Design review: a minibinder against a DUF4747 family protein

Target, a DUF4747 family protein from Weeksellaceae: MKSKEIKIQFATFFKILYKSAAENSDDVEGKEIPFYEIDTIIEYIISLSRKKRFYDLKSDKFCFLDENTKIENNIISGYFKSARNEFRPNIINKNTGEERKNPKTKLDGEIEKTHFVIKIDKSANEVYIFLETNFYGISILNITNYLNKFSKIYAAKNNLSTAYSLKHSIVGINNFKTELERLYRTKVAEIYYDKQILGNDFLNLTNRLLPVKEDVILTVKAEKGMDIQNLAIKAYDLLESKNIDNGISRVRIKGEDGNGNDTTLDTGIMARKESIVASLDDETGEFNSQELIQHIVNIANAF

Starting binder, 66 residues: MDVEVDIDSDDDFAKDIIKFVIKVLKLFVSPDDKFKITLKYDDDDDIYYIYVNFDKGKKYIFIFRL

Computed backbone of the complex, before any changes:
């Protein structure tokens, strides 16, 4: 009846499109599109034989997506397997202290599982991944590179463009203002406004019938070499001021951290609990994958 | 603050979008700033693009989706 606490990392997947050689602009960044087709790519990957799903990592490691990955509507759940071959030190018995040769060959490695849930959220214009933090497994960067490779193979087979790079953005879950102030660059702000407050001041904006959404989103992008951090901070301060007349209900920020990593901050999700507890198998010491995945699914559904 | 607005339409909806963008701009621009606002509507995706060009070369893009 042993259990262990694990941390869940939050991130998004998106494509950045290459510029056409005919488009000559000094200040234009490539277009970013959420990786909505990820379910199609996952279906393609799991249809391949196991060996064809293998992907080499550094340091004599390899990984692959497990074939039993589930796709249920907008939720994808499963795990990657990885292993480090060419590592077979002697085995020692804790009770006797006696050593013996490791029976593995150089091509054998111990399987490590890294569990995940992916949520396709068209209303948020995001594709989220909720990833088990497993230092012996694989990282979000490893998964991004894996999916980038296979998505381009799929695209080429189906006469679709391969002129893109698949990327991920780390989703901040701590204090929003603290993480915002630590960003190296603030590139995009998405400011959510309460539709009723807009109607008070801008009658023609809200005269349209058929309210589909409760919020209106204003997206602000700064051109190359500029920063919108001051706008982002002001929008957050207004959101926190409890003055309902400002109308701001949520602020999302896309930027870069001090290491050059793409980062997403969102007042709607910040300060969430990032860890779960799952049971370990008495014989193997591994997490129960079904239980762990279900806990991650519960996080994704509440997101 | 000195604002030049260039839109092709007398559409009241587009005019209110411009007013909204100006309200947001006032949060962070200085009183000495001069800028030009150009609105473009993409009817395929139902998206308004609002380009804000400052006389000192700064550029912002506001995107408004229904």
């Amino acid at each position: 009846m042993k259990s262990k606490e694990i941390k869940i990392q939050f991130a998004t997947f998106f494509k950045i499109l290459y510029k056409s050689a005919a488009e000559n602009s000094d200040d234009v960044e490539g277009k970013e599109i959420p990786f909505y087709e990820i379910d199609t790519i996952i279906e393609y990957i799991i249809s391949l034989s196991r060996k064809k799903r293998f992907y080499d990592l550094k340091s004599d490691k390899f990984c692959f997506l497990d074939e039993n990955t589930k796709i249920e509507n907008n939720i994808i759940s499963g795990y990657f397997k990885s292993a480090r071959n060419e590592f077979r030190p002697n085995i020692i018995n804790k009770n006797t202290g006696e050593e013996r040769k490791n029976p593995k060959t150089k091509l054998d490695g111990e399987i490590e599982k890294t569990h995940f849930v992916i949520k396709i959220d068209k209303s948020a214009n995001e594709v989220y991944i909720f990833l088990e933090t497993n230092f012996y497994g694989i990282s979000i960067l490893n998964i991004t590179n894996y999916l980038n490779k296979f998505s381009k193979i799929y695209a080429a087979k189906n006469n679709l463009s391969t002129a893109y790079s698949l990327k991920h953005s780390i989703v901040g879950i701590n204090n929003f203002k603290t993480e915002l102030e630590r960003l190296y660059r603030t590139k995009v702000a998405e400011i959510y406004y309460d539709k009723q407050i807009l109607g008070n001041d801008f009658l023609n904006l809200t005269n349209r019938l058929l309210p589909v959404k409760e919020d209106v989103i204003l997206t602000v992008k700064a051109e190359k070499g500029m920063d919108i951090q001051n706008l982002a901070i002001k929008a957050y301060d207004l959101l926190e001021s409890k003055n309902i007349d400002n109308g701001i209900s949520r602020v999302r920020i896309k930027g870069e951290d001090g290491n050059g990593n793409d980062t997403t901050l969102d007042t709607g999700i910040m300060a969430r609990k990032e860890s779960i507890v799952a049971s370990l198998d008495d014989e193997t010491g591994e997490f129960n994958s079904q239980e762990l995945i279900q806990h991650i699914v519960n996080i994704a559904n509440a997101f | 603050m000195d604002v030049e607005v260039d839109i092709d339409s007398d559409d009241d909806f587009a005019k209110d979008i411009i007013k909204f963008v100006i309200k947001v701009l006032k949060l962070f621009v200085s009183p000495d700033d001069k800028f030009k606002i150009t609105l473009k509507y993409d009817d395929d995706d139902d998206i308004y693009y609002i380009y804000v060009n400052f006389d000192k070369g700064k550029k912002y893009i506001f995107i408004f989706r229904l």

The site has two parts. The binder's first helix lies on a mostly nonpolar target surface that includes Y193, L198, F202, L205, L218, L231 and L238. The binder's fourth strand pairs with the target backbone at T219, K221 and E223. All structures and changes in binding described here are computed, not measured. Swaps always name binder residues, and each candidate is built on and compared with the current lead, initially the starting binder.

1. F20L replaces a helix phenylalanine that rests on target Y193, L198, F202, L205 and L218. For this variant, the interface is predicted to bind better, and it becomes the current lead. L20 keeps Y193, F202 and L218, while binder V21 reaches target L218, binder K23 reaches N246, and binder D45 forms a salt bridge with target K31. The smaller hydrophobic side chain may let the helix settle more closely.

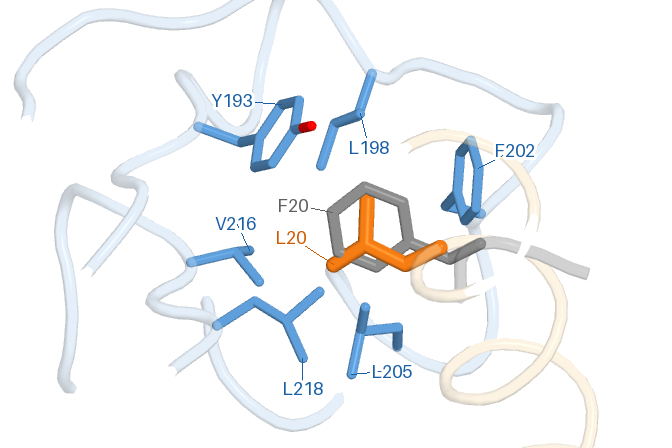
F20L among target Y193, F202 and L218, with the old side chain gray, the new one orange and target residues blue. The close-ups each come from a single predicted structure, whose polar contacts are dashed; a bond that most other predictions lack is treated as absent in the text.

2. K23Y, V24T and F28L alter the helix, and K58L the strand. K23 touches target Y193, F202 and N246; V24 touches I191, Y193 and L218; F28 meets L231; and K58 meets M226. This candidate's modelled grip is tighter than before, so all four swaps carry forward. Y23 hydrogen-bonds to the N246 backbone and T24 to Y193. L28 fits among I191, L231, K234 and A235, and L58 stays on M226. Both the hydrogen bonds and the broader packing plausibly help, but no swap can be credited alone.

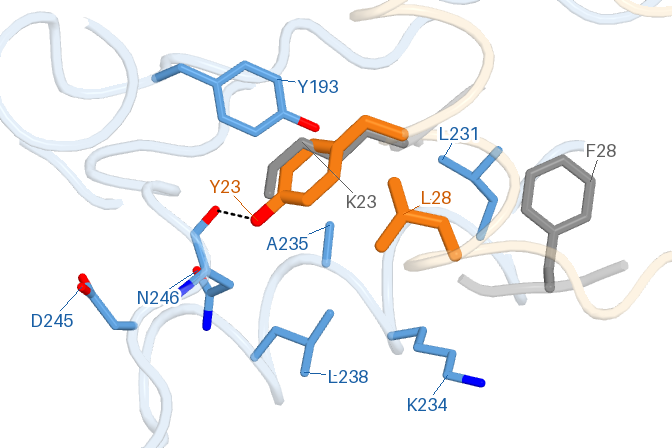
K23Y and F28L with target Y193, L231, K234, A235 and N246.

3. D16L replaces a helix aspartate that touches target F202, N204 and L205 and hydrogen-bonds to the backbone of the latter two. Introduced into this binder, it is a neutral change for predicted binding and is not kept. L16 lies against N204 and L205, where nonpolar contact may offset the lost hydrogen bonds.

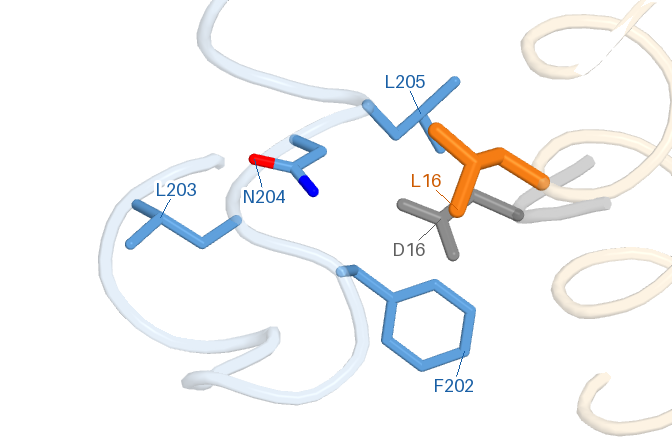
D16L beside target F202, N204 and L205.

4. V21F puts an aromatic ring in place of the helix valine touching target L218. Predicted binding with V21F worsens sharply, and the current lead stands. No reliable bound arrangement emerges, possibly because the ring is too large for the space valine fills.

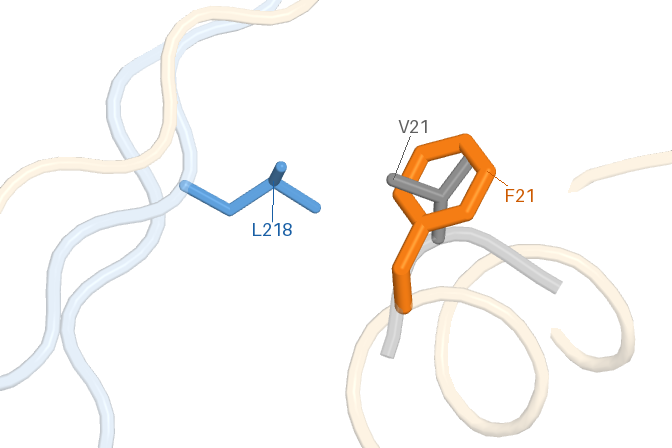
V21F next to target L218.

5. K59W changes a strand lysine that touches target E223 and pairs with its backbone. Under this variant, interaction with the target is expected to be essentially unaffected, and the swap is dropped. W59 retains the backbone hydrogen bond and leans on M226. The backbone probably matters more here than the side chain.

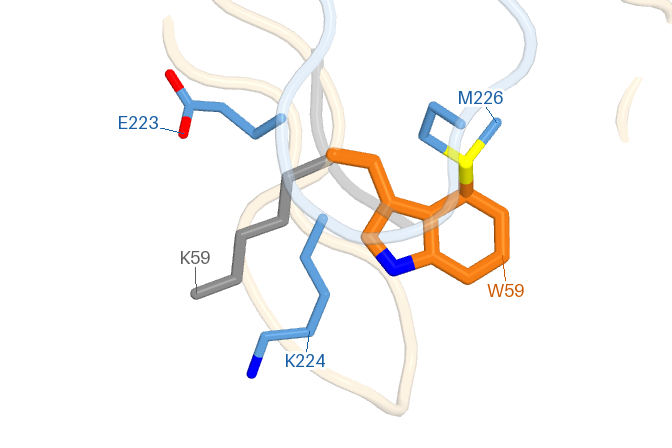
K59W with target E223, K224 and M226.

6. V21Y, D45E, Y60F and I61M come together. Binder V21 touches target L218, and loop residue D45 forms the salt bridge with target K31. On the strand, Y60 contacts I228 and L231, and I61 pairs with the K221 backbone. The interface is predicted to bind far worse, and nothing is kept. The binder cannot be placed with confidence. Crowding at position 21 is a reasonable suspect given V21F, though the other swaps may contribute.

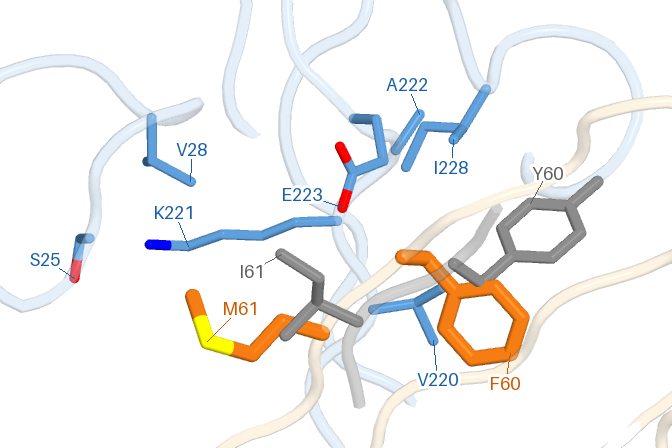
Y60F and I61M, laid onto the current lead's pose, near target V220, K221 and I228.

7. F13W, K19E, T24S and L27Y all lie on the helix. F13 touches target L205 and R208; K19 touches F202 and bonds to the D201 backbone; T24 touches L218 and bonds to Y193; and L27 meets L238 and N246. The computed grip is much looser than before, so the current lead stays. The binder shifts: W13 meets L209 and V212, E19 has no lasting contact, and S24 and Y27 move to L231. The hydrogen bonds to D201, Y193 and N246 disappear, suggesting a displaced helix, with no single swap identifiable as the cause.

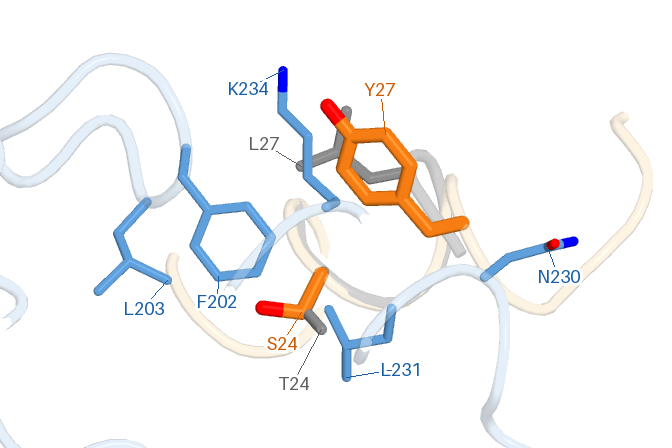
L27Y and T24S near target L231 and K234, with the old binder laid onto the new pose.

8. D12H and L20Q change the helix, and L58I and I63F the strand. D12 grazes target N204, while L20 now contacts Y193, L198, F202, L205 and L218. L58 touches M226, and I63 pairs with T219 and touches K221. Together these swaps are a large setback for predicted binding and are discarded. There is no trustworthy pose to inspect. Burying a polar glutamine at position 20 could be costly, but that swap is not tested alone.

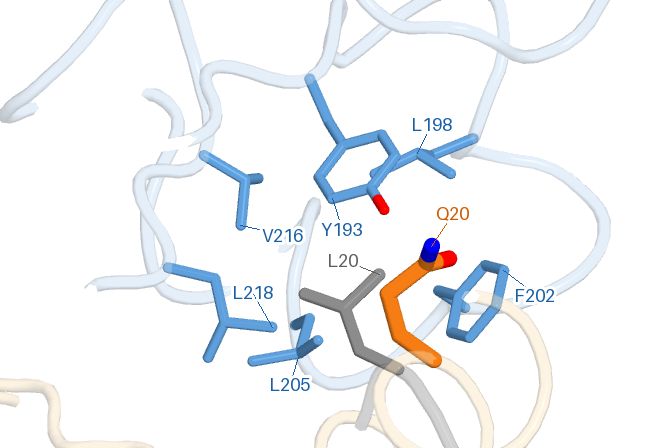
L20Q, laid onto the current lead's pose, among target Y193, F202, L205 and L218.

9. F13E puts a charge where the helix phenylalanine rests on target L205 and R208. Modelled binding with F13E holds, and the current lead is unchanged. E13 loses L205 but forms a salt bridge with R208, which binder L66 now also touches. Charge pairing appears to substitute for aromatic packing.

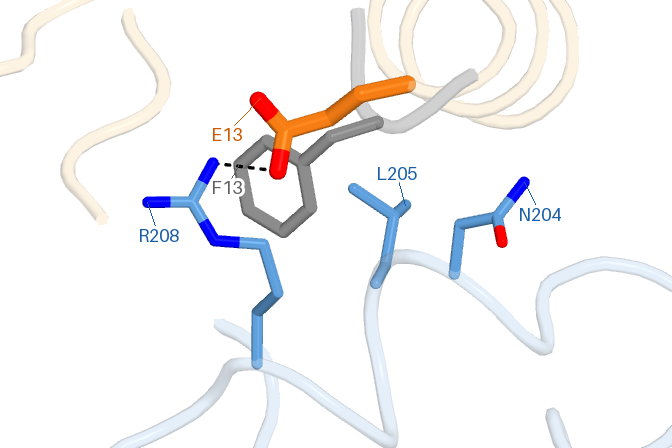
F13E with target N204, L205 and R208.

10. D45N removes the charge from the binder loop residue paired with target K31. Interaction with the target is expected to be about the same, and D45 stays. N45 only brushes K31, which suggests that the salt bridge contributes little.

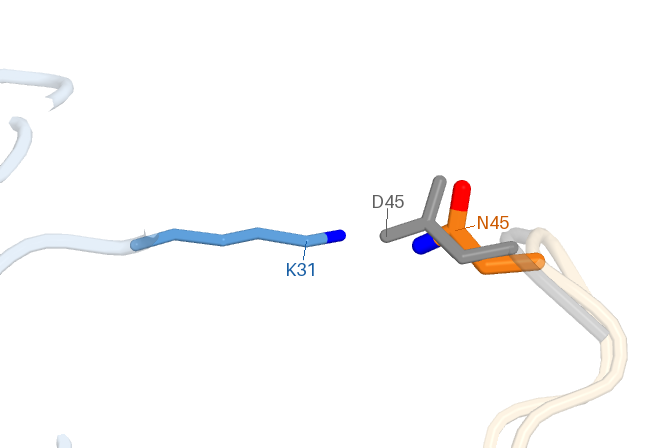
D45N opposite target K31.

11. V21K places a lysine where the helix valine meets target L218. For this variant, the interface is predicted to bind far worse, and V21 stays. No dependable complex is found. As with phenylalanine and tyrosine, the side chain may be too large, and lysine would also bring charge into nonpolar surroundings.

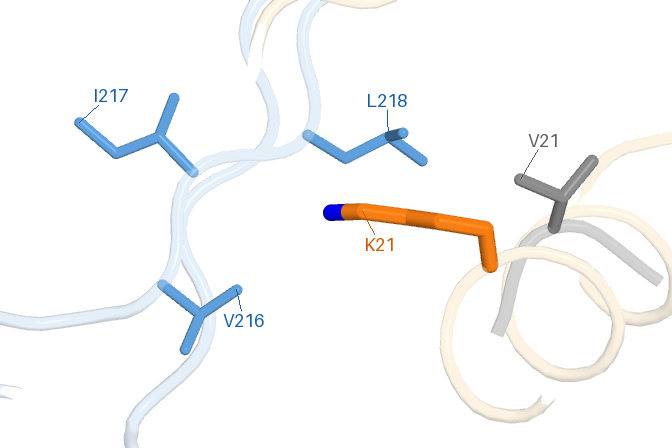
V21K beside target V216, I217 and L218.

12. F13L, D16T, L20W and I63E are combined. On the helix, F13 touches target L205 and R208, D16 bonds to the N204 and L205 backbone, and L20 fills the patch around Y193 and L218. Strand residue I63 lies on T219 and K221. The predicted grip is far looser than before, and the candidate is set aside. E63 gains a salt bridge with K221, but the binder moves: W20 contacts L198, F202 and V216, and binder Y23 loses Y193 and its bond to N246. Tryptophan's bulk may unseat the helix, consistent with F20L, although its effect is not isolated.

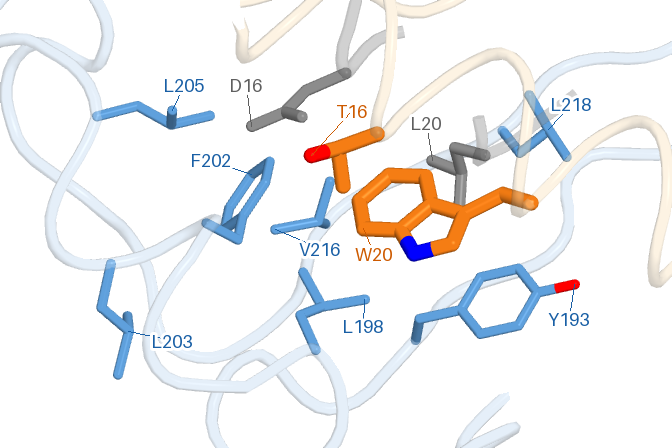
L20W and D16T with target Y193, L198, F202 and V216.

13. L27H replaces the helix leucine on target L238 and N246, and I61D changes the strand residue paired with K221. This pair is a major setback for computed binding and is not kept. Without a credible pose, contacts cannot explain the loss. Histidine may suit L238 poorly, and aspartate is generally unfavourable in strands, so either could be responsible.

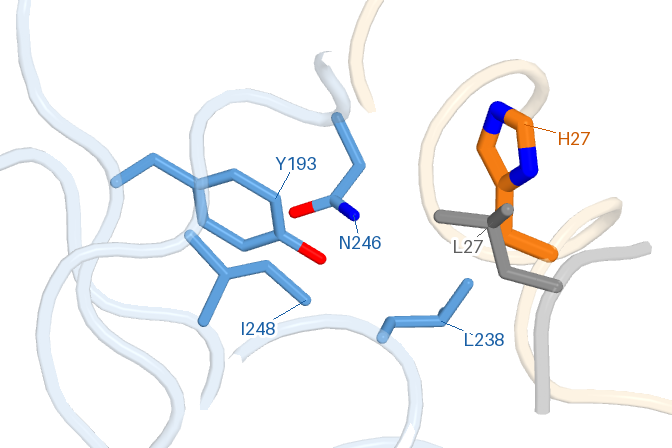
L27H near target L238, N246 and I248.

14. F13V, V21A and L28V shorten helix side chains, and F62Y adds a hydroxyl on the strand. F13 touches target L205 and R208; V21 touches L218; L28 meets I191, L231, K234 and A235; and F62 covers L218 and V220. Predicted binding worsens greatly, leaving the current lead in place. In the shifted complex, A21 has no steady partner, Y62 moves to T219, and binder L20 loses Y193 and L218. Underfilled packing, a buried hydroxyl or both could account for this.

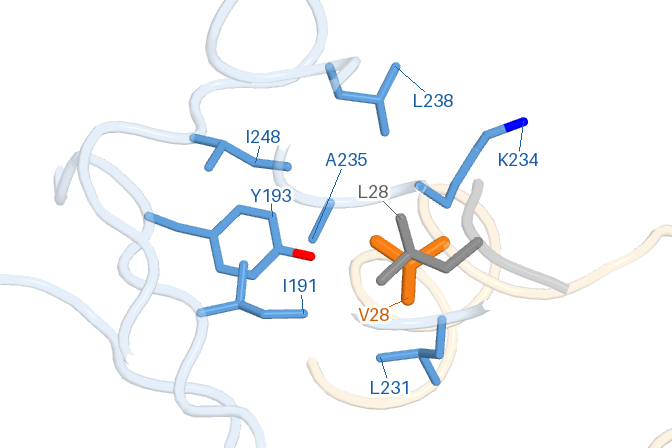
L28V among target I191, L231, K234 and A235.

15. Y60V and I61V change neighbouring strand residues. Y60 touches target I228 and L231, and I61 pairs with the K221 backbone. Under this variant, interaction with the target is expected to be favoured, and it becomes the current lead. V60 rests on V220, V61 keeps the backbone bond, and binder K59 gains M226, although binder L28 loses I191 and I63 no longer packs against T219. Valine's preference for strands may help, but the contacts do not clearly explain the gain, and neither swap is tested alone.

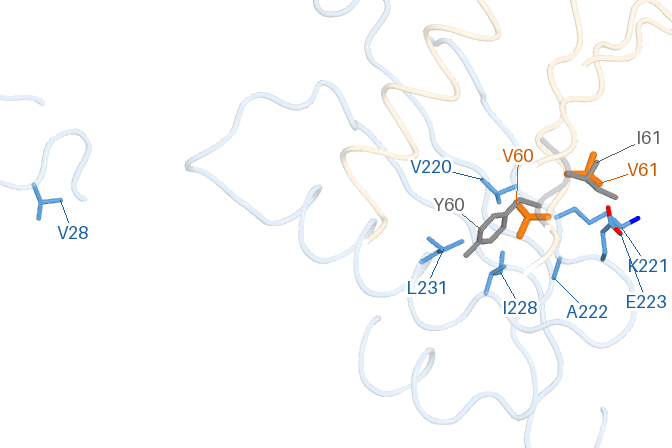
Y60V and I61V with target V220, K221, I228 and L231.

Candidate 15 is the best design overall, carrying F20L, K23Y, V24T, F28L, K58L, Y60V and I61V. Its interface is modelled with confidence, and it is predicted to bind far better than the starting binder.

Final binder: MDVEVDIDSDDDFAKDIIKLVIYTLKLLVSPDDKFKITLKYDDDDDIYYIYVNFDKGLKVVFIFRL

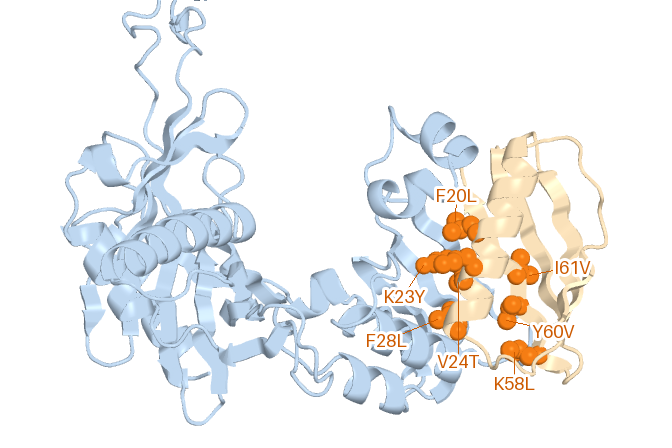
The final complex, with the target pale blue, the binder pale orange and side chains that differ from the start as orange spheres.

The predictions favour a helix with closely fitting aliphatic side chains: leucine at binder position 20 against target Y193, F202 and L218, and valine at 21 against L218. Around them, the best design has Y23 and T24 hydrogen-bonding to target N246 and Y193, and leucines at 27 and 28 on L238 and L231, though these are supported only by combined swaps.

On the strand, the predictions favour backbone pairing through binder positions 59, 61 and 63, with valines at 60 and 61 taken together. F62 and F64 supply nonpolar contact around target L218. Binder positions 13, 16, 45 and 59 each tolerate the single swap tried, without predicted gain. The clearest thing to avoid is a large or charged residue at 21. With less certainty, avoid polar or very bulky residues at 20, added polarity at 27, 61 or 62, and shortening several helix contacts at once.